Interviewer: What is the target, and where does the binder sit?

Designer: It is the protein component of ribonuclease P from Gammaproteobacteria. The binder, a nanobody, is modelled against two helical stretches and the loops nearby. All structures and binding changes here are computed predictions, not laboratory measurements.

Interviewer: The target sequence is: MSTEAFPKTARLLNARDYKPVFDHSRYKVSNKHFLFLATASQARRPRIGLVIAKKHIPKAVQRNRLKRALREAFRLHQANIPLIDIVVLARKDADKLPPVELRSMINKLIDDIITREARDTKEKDKKATRQQETLHK

The starting nanobody is: EVQLVESGGGLVQPGGSLRLSCAASGFNFGYSYMSWVRQAPGKGLEWVATITSTSAYKDYVDSVKGRFTISRDNAKKSLYLQMNSLRAEDTAVYYCAKFNYRRRLYEYRGQGTLVTVSS

Computed backbone of the complex, before any changes:
Amino acid sequence: MSTEAFPKTARLLNARDYKPVFDHSRYKVSNKHFLFLATASQARRPRIGLVIAKKHIPKAVQRNRLKRALREAFRLHQANIPLIDIVVLARKDADKLPPVELRSMINKLIDDIITREARDTKEKDKKATRQQETLHK
Amino acid sequence: EVQLVESGGGLVQPGGSLRLSCAASGFNFGYSYMSWVRQAPGKGLEWVATITSTSAYKDYVDSVKGRFTISRDNAKKSLYLQMNSLRAEDTAVYYCAKFNYRRRLYEYRGQGTLVTVSS
């Protein structure tokens, strides 16, 4: 299957999937419009769950627009996302971002989560004397 | 299929500068992390620098910090390496690589571009 596919296994489906992320988040990245929480995944792939509350984003069409944008960004980045589960919470006015700004913001937040995990792993590798990976051609 | 084509190498004196370019195709460049790696004559491959998909984060091997700058132009699907204050130990074939962060794998496909730093 393409690394760009978005199968059901890439989703947090129920409270049991979401709870560890809320309870034990290791990485938090946020701005005015979104909060990203992440912790180690129990699955053999990265996963995403979305919390887009009606109280913050009243119109269903806008909630669906945000869901599509978040899933698409996750799908396109998933080859670079480590084995973490990500929960995204939408904040007030996230629905008012133009499409280009929304995509840019989501991409930046995904980069920030990946960078946070990368820095954490790099610090552990320094203590374990490991810095570089095998090159493949 | 991933295709990466390096250019911009050459012969330069110590202290000189070169700018390497990499043209990318066959994958979603703007969503990929990219790296430069190099191989000195008779030696193994060495990671040089990595840049994230949005350029939000850049990292370098200690020996080139302050002298090399990695950059990208997502609209042109191009990766760059500005190399200043070149030293003899920077002599190597430089490869552009797609970096798979989750698997810690560098995928390089091009012939590389030779940088020779010599008096």

Numbering is sequential along each chain, not by an antibody scheme, and every substitution is in the binder. Does S to P at position 53, with F to P at position 99, reduce its affinity for the target?

Designer: Yes, predicted affinity falls sharply. In CDR2, binder S53 hydrogen bonds to target D111, while binder F99 in CDR3 only grazes target N80. The mutant cannot be placed reliably. Proline restricts the backbone and removes its amide hydrogen, so either substitution could distort its loop.

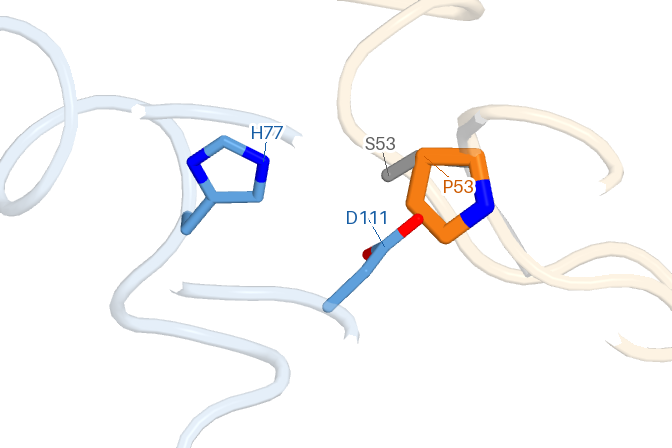
S to P at position 53, laid onto the earlier pose, with the old side chain gray, the new one orange and target H77 and D111 blue. These views use one predicted model apiece and draw its polar contacts as dashes; only those that persist from model to model count as bonds in the text.

Interviewer: How is the favourability of binding affected by T to K at position 54 with R to I at position 102?

Designer: It is predicted to drop steeply. Binder T54 hydrogen bonds to target D111 through both side chain and backbone. Binder R102 lies against target P46, I81, P82 and L83 and bonds to the backbone of Q78. No dependable pose emerges, and with both patches altered, neither substitution can be singled out.

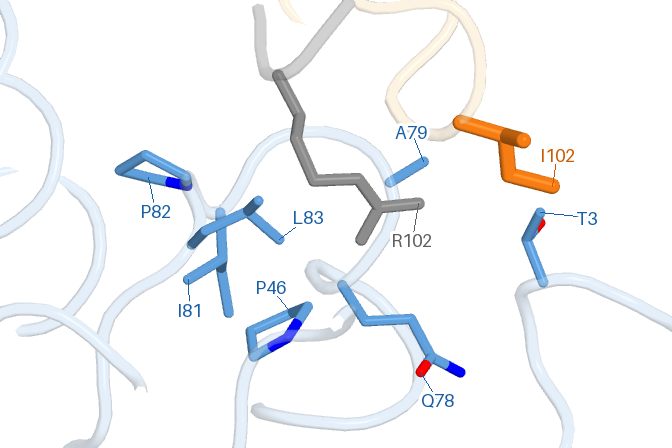
R to I at position 102, laid onto the earlier pose, with target P46, Q78, I81, P82 and L83.

Interviewer: Any binding penalty from S to G at position 53?

Designer: Yes, a predicted penalty. The side chain that bonds to target D111 is gone, and the pose becomes uncertain. Glycine also frees the backbone, so the cause may be a looser CDR2 rather than the missing hydroxyl.

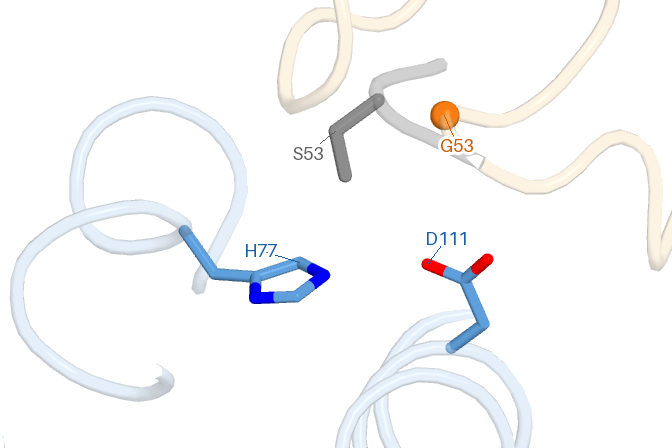
S to G at position 53, with target H77 and D111.

Interviewer: Does N to D at position 28, with Y to F at position 31, reduce affinity?

Designer: Yes, greatly, in the prediction. In CDR1, binder N28 hydrogen bonds to target E4, and binder Y31 rests on target L76 and H77. The mutant has no trustworthy pose. A negative charge beside a glutamate could be responsible, as could losing the tyrosine hydroxyl.

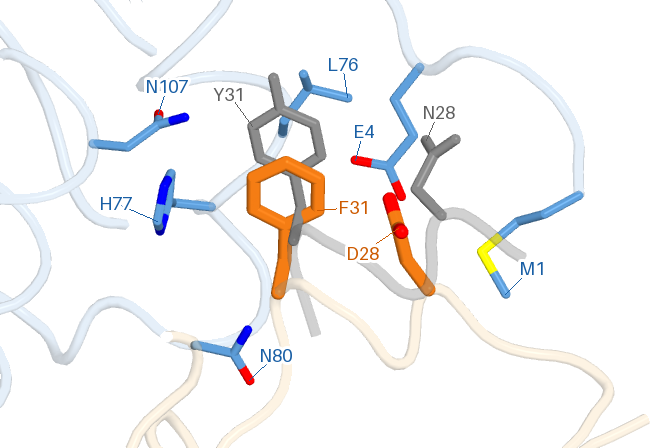
N to D at position 28 and Y to F at position 31, with target E4, L76, H77 and N80.

Interviewer: What happens to the favourability of binding with R to F at position 104?

Designer: Computed favourability goes far down. Binder R104, in CDR3, lies against target E133, whereas with phenylalanine the binder finds no clear placement. A positive side chain may suit that acidic neighbour better than an aromatic ring.

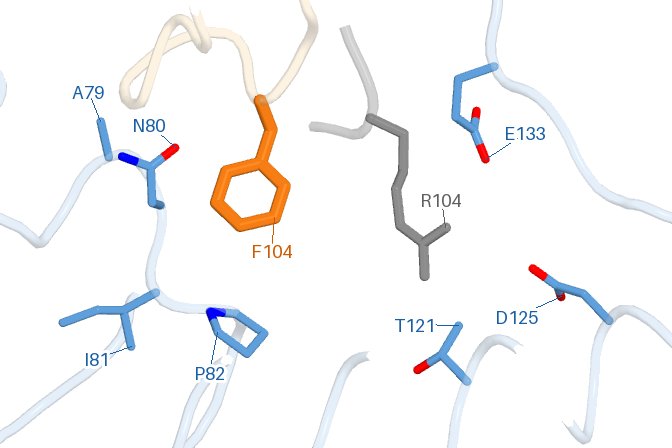
R to F at position 104, laid onto the earlier pose, with target residues including T121, D125 and E133.

Interviewer: Is there a penalty for A to S at position 56?

Designer: None; it's a large predicted bonus, and this mutant replaces the starting design as the running best. Serine sits against target K108, as alanine does. Elsewhere, binder Y33 gains packing against target D111, while hydrogen bonds from binder T52 to target D111 and binder Y101 to target E117 disappear. A hydroxyl plausibly suits this charged surface, but the contacts don't explain so large a gain.

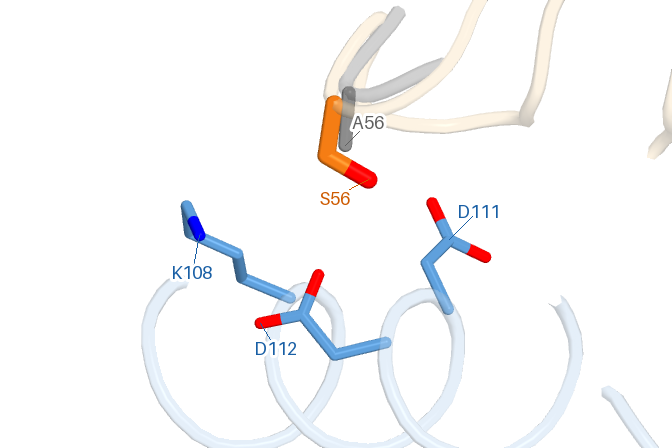
A to S at position 56, with target K108, D111 and D112.

Interviewer: Does Y to W at position 33, with S to A at position 53, lower affinity?

Designer: No, it raises predicted affinity, and both join the running best. Like tyrosine, binder W33 touches target N80 and I114 and hydrogen bonds to D111. Binder A53 loses the side-chain bond to target D111 but keeps the backbone one, and binder T52 and S56 gain bonds to that aspartate. The hydroxyl at position 53 thus seems dispensable here, though neither substitution can take sole credit.

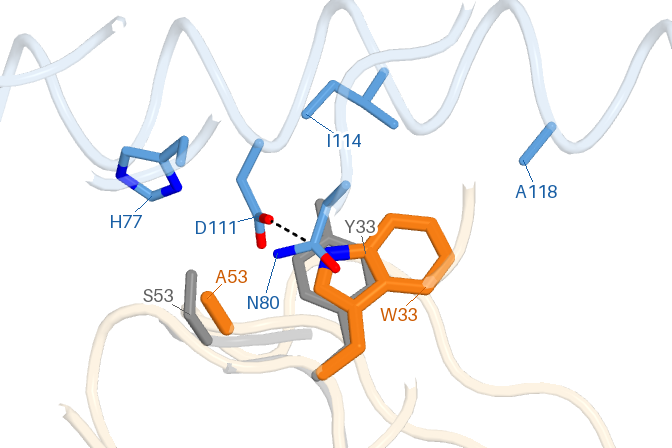
Y to W at position 33 and S to A at position 53, with target N80, D111 and I114.

Interviewer: How does N to D at position 28, alone, affect favourability?

Designer: It is essentially unaffected in the model, so the running best keeps asparagine. Either residue merely brushes target L76. That casts suspicion on Y to F at position 31 in the earlier pair, although the surrounding design has since changed.

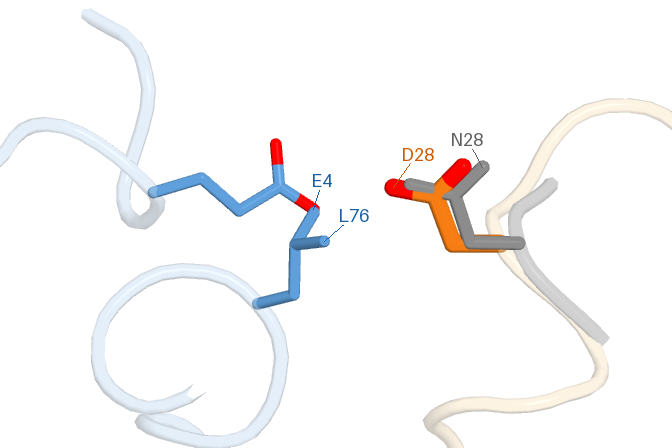
N to D at position 28, with target E4 and L76.

Interviewer: Any penalty from A to H at position 53?

Designer: Yes, a heavy one is predicted. Binder A53 holds its backbone close enough to bond to target D111, and with histidine no reliable pose remains. The ring is probably too bulky for that spot.

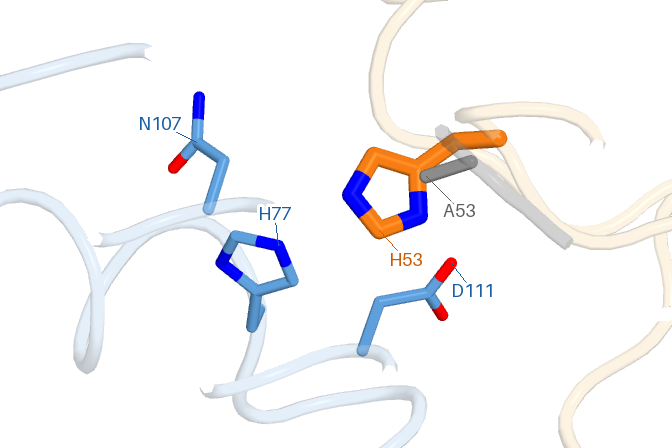
A to H at position 53, with target H77, N107 and D111.

Interviewer: Does T to L at position 52 reduce affinity?

Designer: Yes, expected affinity drops a long way. Binder T52 hydrogen bonds to target D111, while the mutant's placement is unresolved. Leucine is larger and has no hydroxyl, so it may crowd the aspartate while depriving it of a partner.

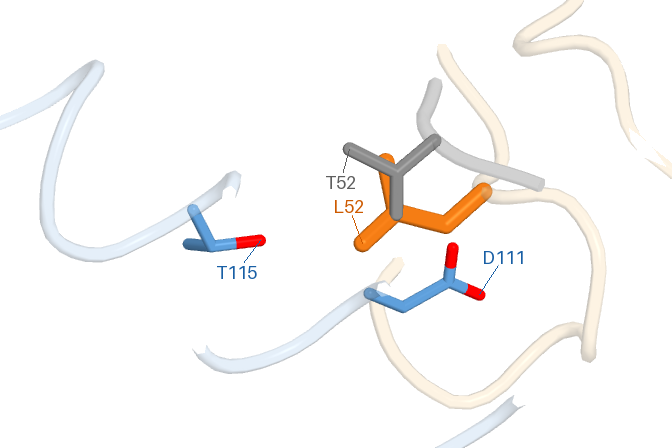
T to L at position 52, with target D111 and T115.

Interviewer: How is favourability affected by T to S at position 52?

Designer: It goes up in the prediction, making this the running best. Serine keeps the bond to target D111. New backbone bonds link binder S56 to target D111 and binder Y101 to target N80, and binder Y57 meets target A118, although some contacts with target T134 and L135 go. Shedding a methyl while keeping the hydroxyl may let CDR2 settle closer against the helix.

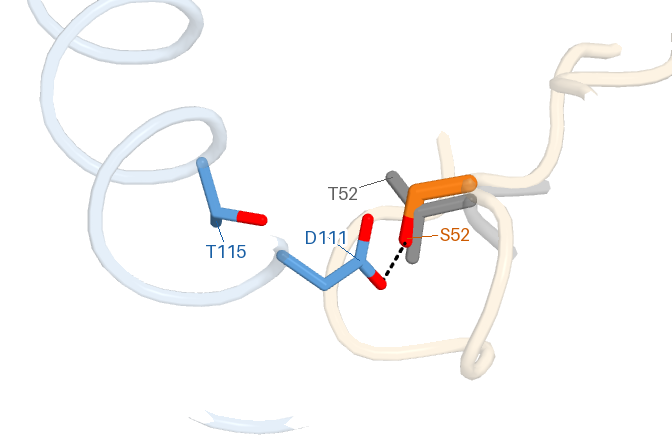
T to S at position 52, with target D111 and T115.

Interviewer: Any binding cost from S to N at position 56 with D to E at position 59?

Designer: Yes, a large computed cost. Binder S56 hydrogen bonds to target K108, D111 and D112; asparagine keeps D112 but trades the others for T115 and R119. Either acid at binder position 59 forms a salt bridge with target K122. The contacts point toward position 56, though the pair doesn't isolate it.

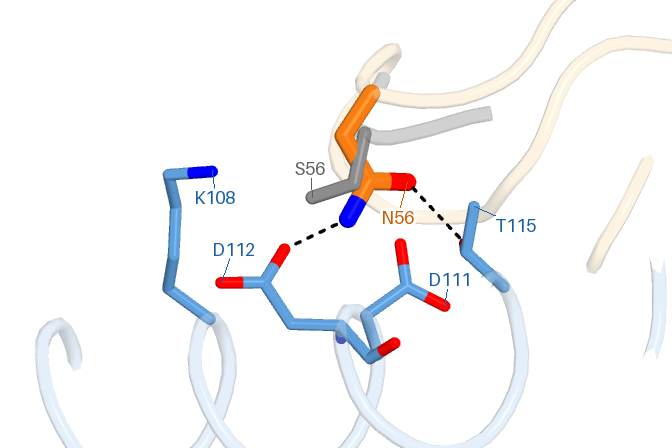
S to N at position 56, with target K108, D111, D112 and T115.

Interviewer: Does W to L at position 33, with Y to S at position 106, weaken affinity?

Designer: Yes, modelled affinity is much lower, and the pose shifts. Leucine loses tryptophan's contacts with target N80, D111 and I114, and only skims A118. Binder Y106 scarcely reaches target L135, whereas serine lies against target A128 and makes backbone bonds with K127 and T129. Those additions may not make up for the lost aromatic contacts, but either substitution could contribute.

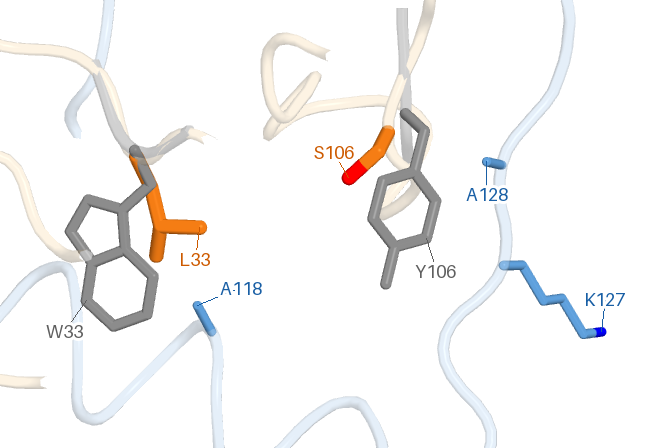
W to L at position 33 and Y to S at position 106, with the old binder laid onto the new pose beside target A118, K127 and A128.

Interviewer: On the present running best, how does N to D at position 28 affect favourability?

Designer: Predicted favourability stays about level, and the substitution is not kept. Asparagine lightly touches target E4 and L76, and aspartate just L76. Binder S56 picks up packing against target T115 without evident benefit. Position 28 appears peripheral in this pose.

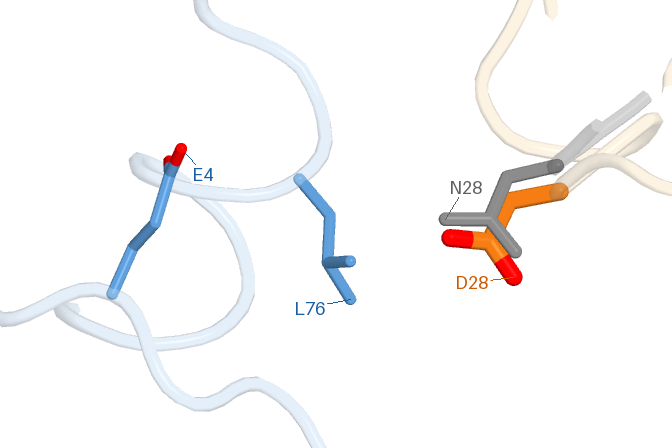
N to D at position 28, beside target E4 and L76.

Interviewer: Any penalty from R to D at position 104?

Designer: Yes, a severe predicted penalty. Arginine makes only glancing contact with target T121, and aspartate with target R130. Yet the pose shifts: binder T54 and S56 lose contacts with target K108, and binder S56 loses its backbone bond to target D111. The local contacts explain little, but as phenylalanine also fares badly, arginine's charge may help orient the binder.

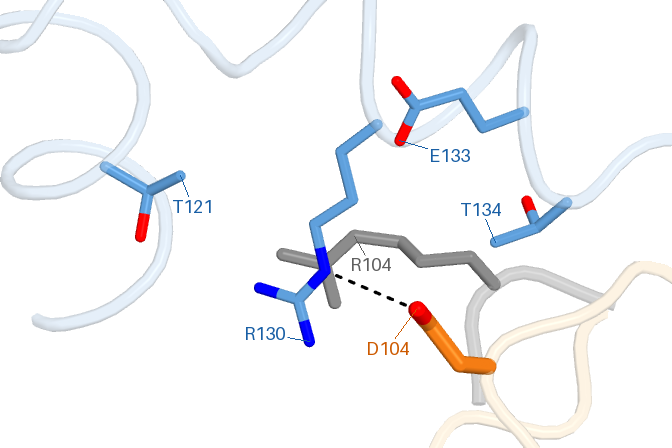
R to D at position 104, with target T121, R130, E133 and T134.

Interviewer: Which design is best overall?

Designer: The one carrying Y to W at position 33, T to S at position 52, S to A at position 53 and A to S at position 56. It is predicted to bind far better than the start, with a confidently modelled interface.

Its sequence is: EVQLVESGGGLVQPGGSLRLSCAASGFNFGYSWMSWVRQAPGKGLEWVATISATSSYKDYVDSVKGRFTISRDNAKKSLYLQMNSLRAEDTAVYYCAKFNYRRRLYEYRGQGTLVTVSS

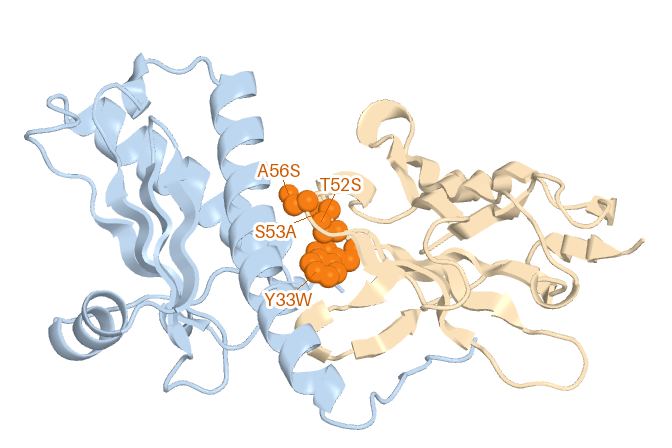
The whole final complex, with the target pale blue, the binder pale orange and the side chains that differ from the start as orange spheres.

Interviewer: What does this target want from a binder?

Designer: The predictions favor a compact CDR2 that surrounds target D111 with hydrogen bonds. That means small hydroxyl side chains at binder positions 52, 54 and 56, and a small residue such as alanine at 53, bonding through its backbone. They also favor an aromatic hydrogen-bond donor at binder position 33, reaching target N80, D111 and I114.

Around that core, binder Y31 covers target L76 and H77, binder Y101 and R102 hold the region around target N80 and P82, binder Y57 lies along target T115, A118 and R119, and binder D59 pairs with target K122. Arginine is preferred at binder position 104 despite its light contact.

The predictions disfavor leucine at 52, glycine or histidine at 53, and phenylalanine or aspartate at 104. Loop prolines and the replacements at 31, 54 and 102 also look risky, as do leucine at 33 and asparagine at 56, though that evidence comes only from paired substitutions.